Q: The target is a phosphoesterase from a Lachnospiraceae bacterium, and the binder is a 77-residue minibinder.

Target sequence: MKVVIVSDTHGSFYELKKIIAAERPFDVLVHCGDVCGEFQYALGERRDYHLRAVGGNCDYEGNLPKELVFLLGDYHRVYLSHGDLLNVRRDNRNLVRMAKQNGCDIAMYGHTHVPEVTEEEGVTVINPGSPVRPRGGSHPSYAVMEIEDGTGKLAVLQKELP

Starting binder: MSAYERLLELGKEEKYQDPFQEALVDLQQFKSTGDAEKIRERYRKVLEEDLKGDEKAIEKFMKIFSEMIEEELKKRQ

Predicted structure:
């Protein structure tokens, strides 16, 4: 299973379009929030992947959920939140607590515009950064996660925009 | 309960998360184009693929989606 993880596109869908094209084929697109616009243009009219998207601090209420919990195959349960309500600029404590409370072994977030892949208290924590507005000296970025069939083994790659 | 809130409740079940997310994307497409018939047709195709054999669920989602479209049409007036 191949998962493409993007965040903080801030109404600029050119980069998201390029990422989708470059990583195809893949199974799941995750957007960690701050879409800040109508991203259906970048997604197109065809769906050969599953979408899991949340809203961030610039997304209109009622268009995207504030959090999601979802399965990736038979082995992983993901807590997805933008992180703006969880103090993620300071640390990941609240994010990891929410993931554990929901039985999740993966937490995905955004908001900081700084890519991160770490492990905390048995939870794999992933922030793809921003392909549009990177911060903290980072480059325009996203993440790709591969899940091995039969074992559930994770490989997370931090990617820079092509 | 609003149509959106009923949709969120359905989206808590794993088997409904794809129909749930697609409803939100297709509503965005409707807001952009204004073509309610085309968007309902597209969404029904998604439901038939994702919920194949569950006609009760298909009709439930179609009813909720149609209500969301009608709410958006009222805002345009």
């Amino acid at each position: 299973m191949k998962v493409v993880i993007v965040s903080d596109t801030h109404g600029s869908f050119y980069e998201l379009k390029k990422i989708i094209a470059a990583e195809r084929p893949f199974d799941v697109l995750v957007h960690c929030g701050d879409v800040c616009g109508e991203f259906q243009y970048a997604l197109g009219e065809r769906r050969d992947y599953h979408l899991r998207a949340v809203g961030g601090n610039c997304d209109y209420e009622g268009n995207l959920p504030k959090e999601l919990v979802f399965l990736l195959g038979d082995y992983h349960r993901v807590y997805l939140s933008h992180g703006d309500l969880l103090n993620v600029r300071r640390d990941n404590r609240n994010l990891v607590r929410m993931a554990k409370q929901n039985g999740c072994d993966i937490a995905m977030y955004g908001h900081t515009h700084v890519p991160e892949v770490t492990e905390e208290e048995g939870v794999t924590v992933i922030n793809p950064g921003s392909p549009v507005r990177p911060r903290g000296g980072s480059h325009p970025s996203y993440a790709v996660m591969e899940i091995e069939d039969g074992t559930g083994k994770l490989a997370v790659l931090q990617k820079e925009l092509p | 309960m609003s149509a959106y809130e009923r949709l969120l409740e359905l989206g808590k079940e794993e088997k409904y998360q794809d129909p749930f997310q697609e409803a939100l994307v297709d509503l965005q497409q409707f807001k952009s184009t204004g073509d309610a018939e085309k968007i309902r047709e597209r969404y029904r195709k998604v439901l038939e693929e994702d919920l194949k054999g569950d006609e009760k669920a298909i009709e439930k989602f179609m009813k909720i989606f149609s209500e969301m479209i009608e709410e958006e049409l009222k805002k345009r007036q």

How does the starting design sit?

A: All structures and effects on binding described here are computed predictions, not laboratory measurements. The binder lies mainly along its second helix, where E14, Q17 and Q21 hydrogen-bond to the backbone of target strands. Binder D18 and E22 form salt bridges with target R52 and R47, while Y4, on the first helix, rests against target G62.

Q: Binder F20 leans on target P65. Does F20L compromise binding relative to the start?

A: No, it is predicted to match it. Leucine makes no steady contact, but binder Y4 and L24 gain contacts on the same target loop, which may compensate. The starting design stays.

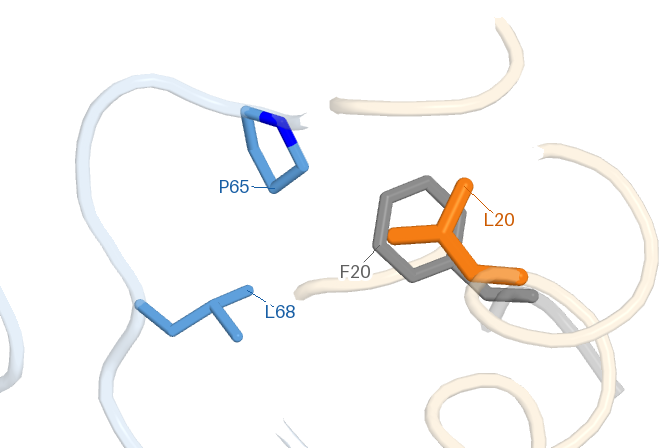
F20L beside target P65 and L68, with the old side chain gray, the new one orange and target residues blue. In every panel, a dashed line is a polar contact in that particular model; some don't hold up in repeat predictions, and the text doesn't count them.

Q: Binder E14 touches target L71 and bonds to its backbone. Binder Q21 lies against target L51 and R52 and bonds to the A53 backbone. How do E14L and Q21W rate together?

A: Very harmful to predicted binding, most likely. The mutant has no reliably placed complex, so contacts cannot explain the result. Both mutations remove polar groups that bonded to the target, and either could be responsible.

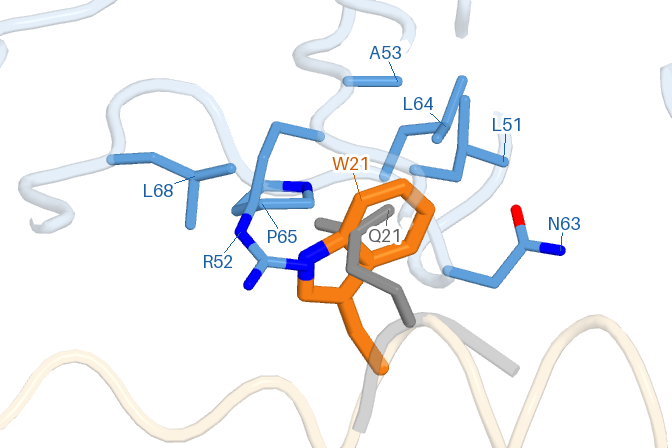
Q21W with target L51, R52, A53 and nearby loop residues.

Q: If Q21M alone were made at that spot on target L51, R52 and A53, would binding suffer?

A: No, predicted binding actually improves, making this the best design so far. Methionine gives up the hydrogen bond but fits against target L51 and A53, and binder L24 gains contact with target L64. A flexible, nonpolar chain probably suits this largely hydrophobic patch.

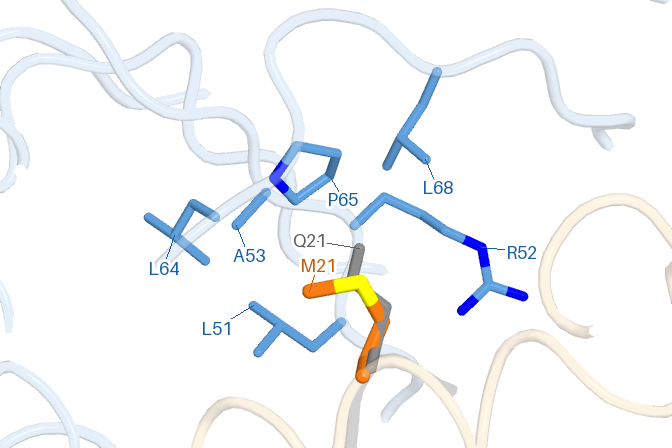
Q21M among target L51, R52, A53, L64, P65 and L68.

Q: Binder M21 now covers target L51 and A53, while binder Q29 grazes target Q40. Is complex formation favoured or disfavoured by M21W with Q29H?

A: Strongly disfavoured in the prediction, again with no dependable binding arrangement. Tryptophan at 21 is common to both failures and may be too bulky, though neither mutant isolates it.

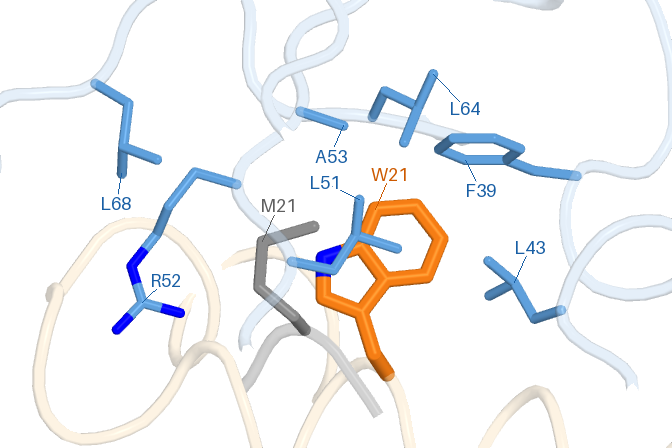
M21W with target F39, L43, L51, R52 and A53.

Q: In the best design so far, binder Y4 only brushes target L64 and P65, and binder V46, on the third helix, has no steady target contact. Frankly, is Y4F with V46Y bad news?

A: No, good news: predicted binding rises, and both mutations are carried forward with Q21M. F4 settles against target G62 and L64, while Y46 makes no lasting target contact. Losing the hydroxyl may let the ring at 4 sit more snugly, but the credit cannot be divided.

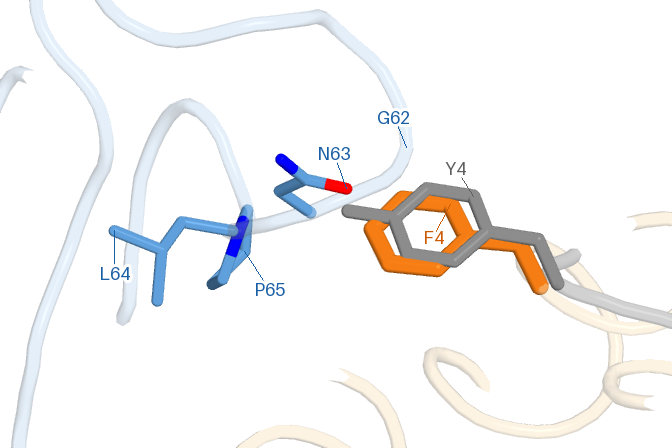
Y4F beside target G62, N63, L64 and P65.

Q: Binder E22 forms a salt bridge with target R47. Does E22D compromise binding relative to the best design so far?

A: Yes, it compromises predicted binding. The bridge survives and new contacts appear elsewhere, but binder F4 and L8 lose their hold on target G62, L64 and P65. The shorter acid may shift the binder as it reaches for the arginine.

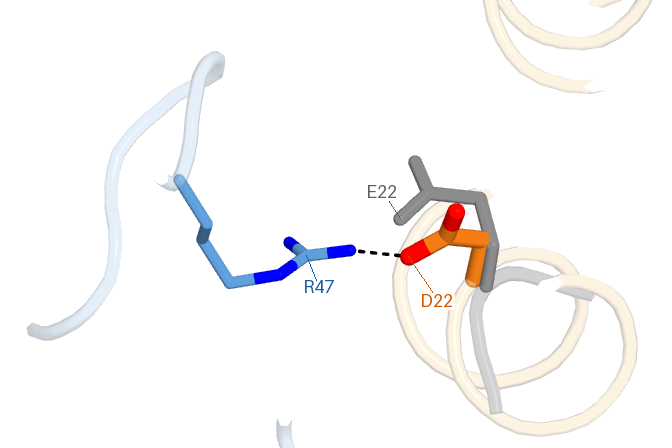
E22D beside target R47.

Q: How does E22L rate, putting leucine in place of that partner for target R47?

A: Harmful, most likely, according to the prediction. Leucine lies against the arginine but cannot pair with its charge, and that contact seems too little to replace the bridge.

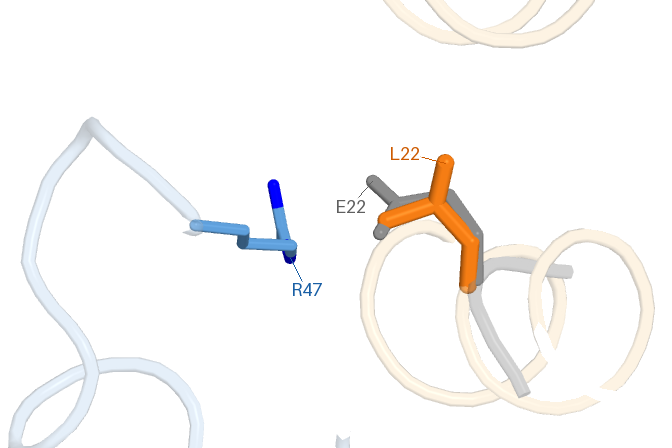
E22L beside target R47.

Q: Binder F4 rests on target G62 and L64. If F4H were made, would binding suffer?

A: Yes, it is expected to suffer. Histidine hydrogen-bonds to the backbone of target G62 but loses the packing, suggesting that nonpolar contact is worth more here than that bond.

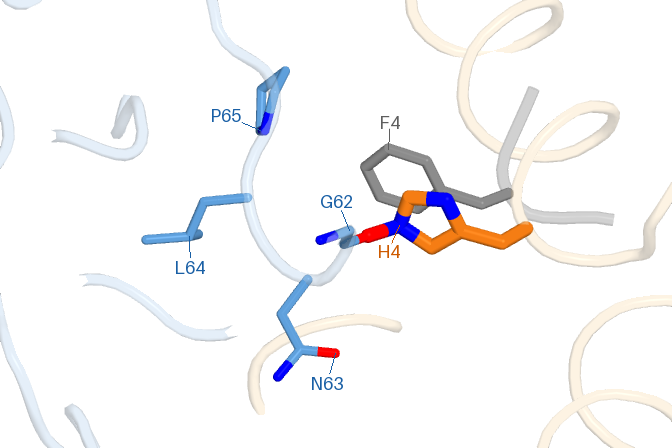
F4H with the target loop from G62 to P65.

Q: Binder D18 touches and hydrogen-bonds to target H50, and pairs with target R52. Is complex formation favoured or disfavoured by D18Y?

A: Heavily disfavoured, as modelled. Tyrosine still touches target H50, but the hydrogen bond and salt bridge are gone. The small carboxylate apparently serves both partners in a way the neutral ring cannot.

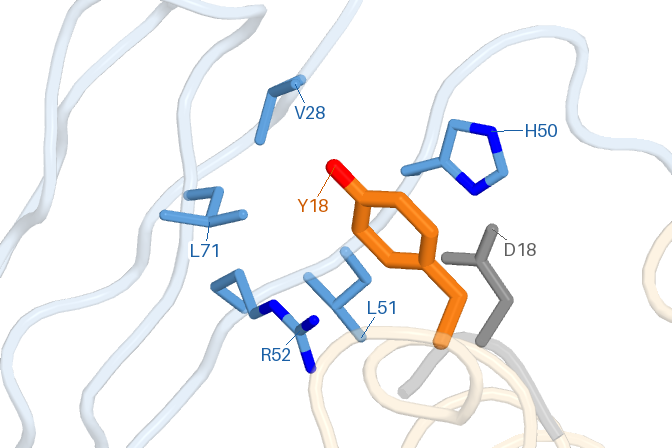
D18Y with target V28, H50, L51, R52 and L71.

Q: Binder E14 lies on target L71, and binder V25 skims target Q40, L43, R47 and L51. Plainly put, is E14M with V25I bad news?

A: Yes, predicted binding suffers badly. I25 reaches target L51, but M14 finds no steady partner. Binder L8 also leaves target P65, and binder S32 loses its hydrogen bond to target Y41. This mutant alone cannot show which mutation is responsible.

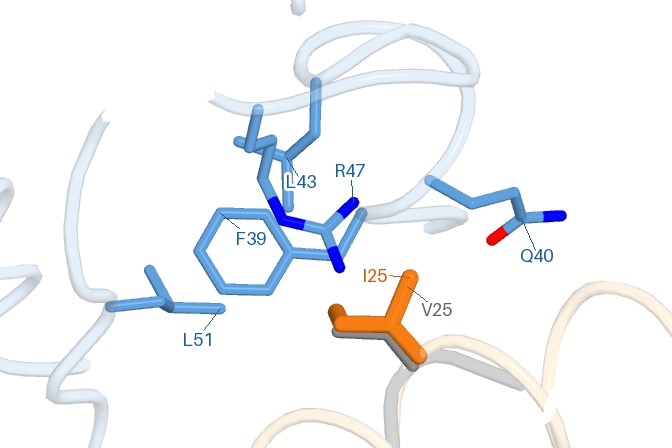
V25I among target F39, Q40, L43, R47 and L51.

Q: Does F4E, replacing the ring on target G62 and L64 with an acid, compromise binding?

A: Yes, severely, in the prediction. Glutamate hardly reaches target N63, and the contacts of binder L8 and S32 are lost. A charged group is probably a poor substitute for a ring against backbone and leucine.

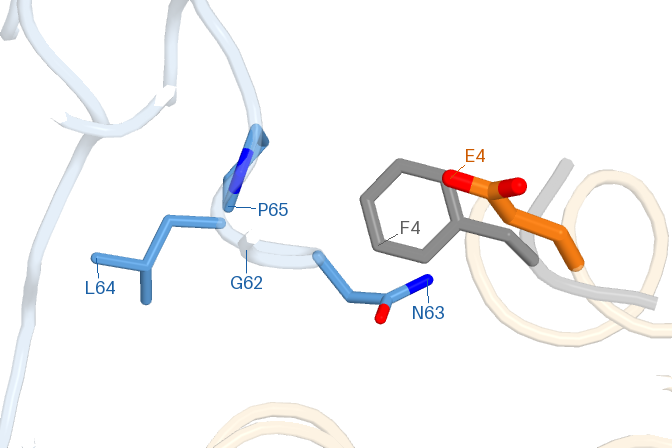
F4E beside target G62, N63, L64 and P65.

Q: Binder F4 sits on that loop, and binder M21 on target L51, R52 and A53. Rate F4Q with M21F.

A: Neutral for predicted binding, most likely, so neither is kept. Q4 hydrogen-bonds to target N63 and the G62 backbone. F21 retains the methionine's partners and adds target P65 and L68. Its broader packing may offset a cost at position 4, although the separate effects are unknown.

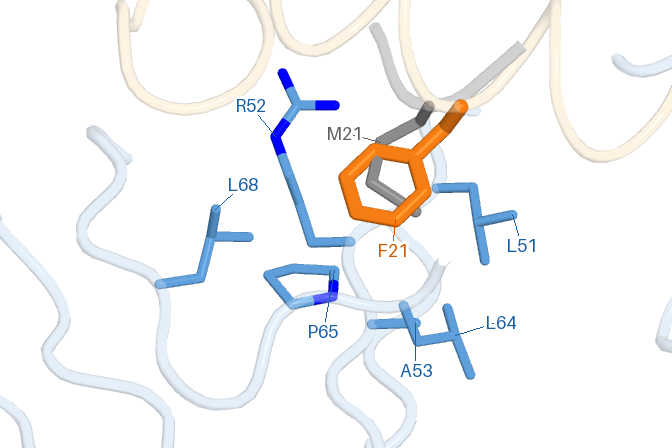
M21F among target L51, R52, A53, L64, P65 and L68.

Q: Binder V25 makes only glancing contact around target Q40 and L43. Would binding suffer with V25Y?

A: Yes, computed binding suffers. Tyrosine contacts target F39, Q40, L43, G44 and R47 and bonds to the G44 backbone, yet binder F4 loses target L64. The large ring may gain local contact at the expense of the overall fit.

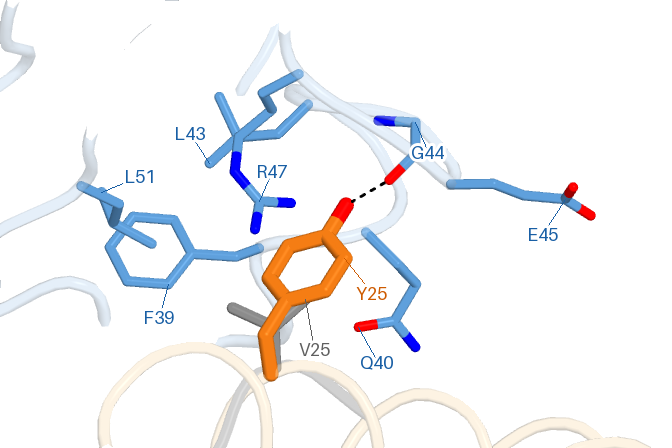
V25Y with target F39, Q40, L43, G44 and R47.

Q: Is complex formation favoured or disfavoured by F4N, which puts a small amide where the ring meets target G62 and L64?

A: Disfavoured, the prediction says. Asparagine hydrogen-bonds to target N63 and leaves the ring's contacts unfilled. As with histidine, a polar bond seems not to repay the lost packing.

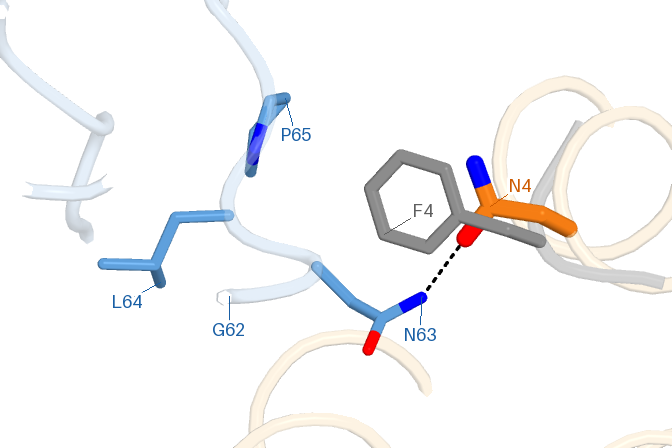
F4N with the target loop from G62 to P65.

Q: Binder V25 lightly touches the target helix around Q40, and binder K31 hydrogen-bonds to target N63. Honestly, is V25W with K31N bad news?

A: Yes, predicted binding drops sharply. W25 presses against target F39, Q40, L43 and G44, while N31 loses the bond and only grazes target E38. Binder L8 comes off target P65. Both the added bulk and the missing bond could contribute.

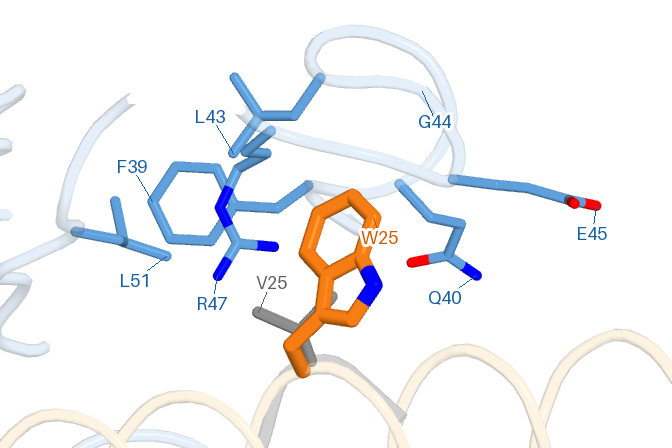
V25W with target F39, Q40, L43 and G44.

Q: Binder E22 pairs with target R47, and binder Q28 just brushes target G37, E38, Q40 and N63. Does E22Y with Q28M compromise binding?

A: No, it is predicted to match the best design so far, which stays unchanged. Y22 lies along target R47 and L51 and bonds to the backbone of target Y49. M28 nestles among target F39, Q40, N63 and L64. Together these contacts may make up for the salt bridge.

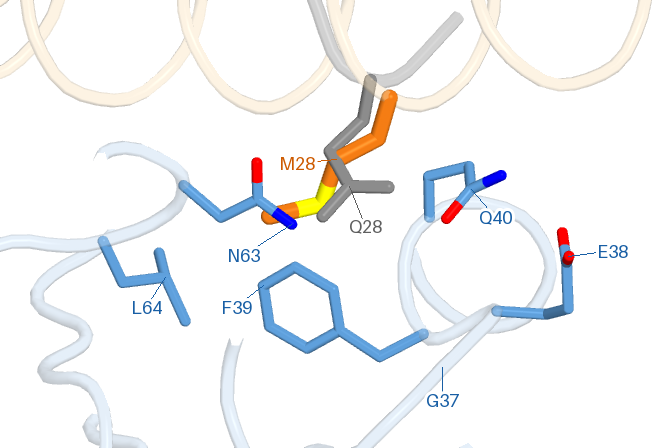
Q28M among target G37, E38, F39, Q40, N63 and L64.

Q: Binder V25 skims target Q40, L43, R47 and L51, and binder E55, on the fourth helix, has no steady target contact. How does V25I with E55K rate?

A: Most likely neutral, as modelled, and neither is carried forward. I25 meets target F39, Q40, L43 and L51, K55 finds no steady partner, and binder F4 loses target L64. Isoleucine thus looks tolerable, which points to E14M as the likelier cause of the drop when it accompanied V25I.

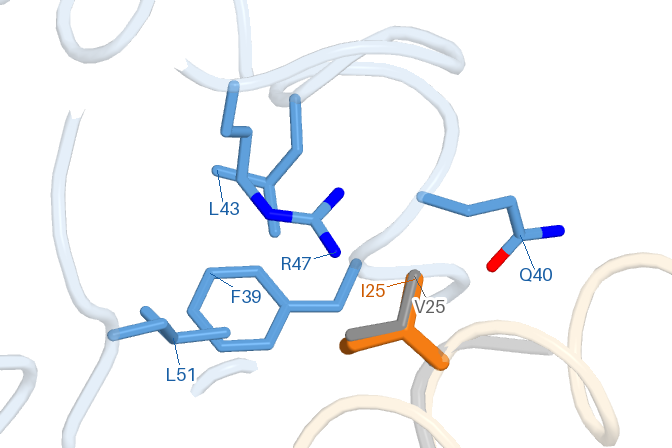
V25I beside target F39, Q40, L43, R47 and L51.

Q: Binder M21 covers target L51, R52 and A53. If M21Q restored the original residue, would binding suffer?

A: Yes, predicted binding suffers greatly. Glutamine still touches target L51 and R52, but neither packs against A53 nor recovers its original hydrogen bond there. This supports the idea that the patch prefers a nonpolar side chain of suitable size.

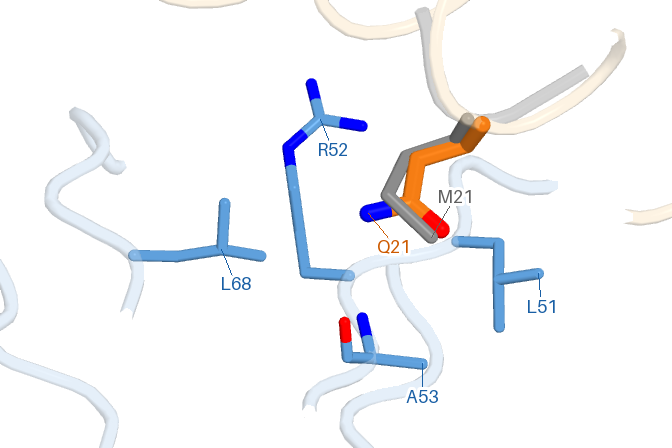
M21Q with target L51, R52, A53 and L68.

Q: Which design comes out best overall?

A: The one carrying Y4F, Q21M and V46Y. It is predicted to bind far better than the start, and its interface is modelled with confidence.

Final binder: MSAFERLLELGKEEKYQDPFMEALVDLQQFKSTGDAEKIRERYRKYLEEDLKGDEKAIEKFMKIFSEMIEEELKKRQ

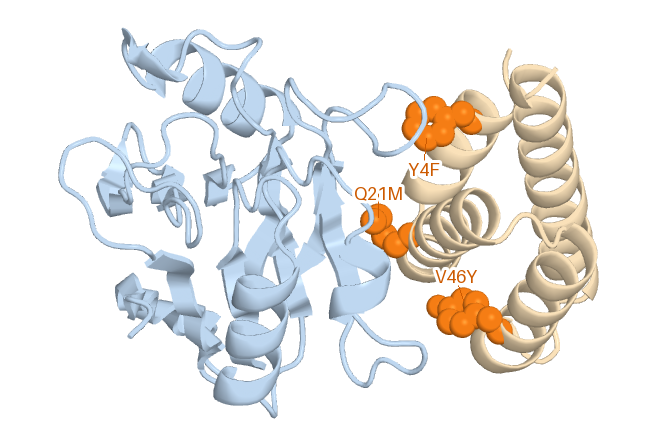
The whole final complex, with the target pale blue, the binder pale orange and side chains that differ from the start as orange spheres.

Q: What does this target want from a binder?

A: The predictions favour a helix laid along the target's strands, with two nonpolar anchors. One is methionine at binder position 21, against target L51, R52 and A53. The other is phenylalanine at position 4 on the neighbouring helix, against target G62 and L64. Binder L8, F20 and L24 add packing on that loop, though position 20 accepts leucine.

Around these, they favour aspartate at 18 for target H50 and R52, glutamate at 22 for target R47, and probably glutamate at 14 beside target L71. Binder K31 and S32 supply hydrogen bonds to target N63 and Y41. Position 25 seems best kept modest, as valine or isoleucine. F4Q with M21F, and E22Y with Q28M, hold level as pairs.

The predictions argue against histidine, asparagine or glutamate at 4, tyrosine at 18, aspartate or leucine at 22, large aromatics at 25 and probably tryptophan at 21. Extra contacts at one position are no guarantee of better predicted binding, especially when the first helix loses its packing on the target loop.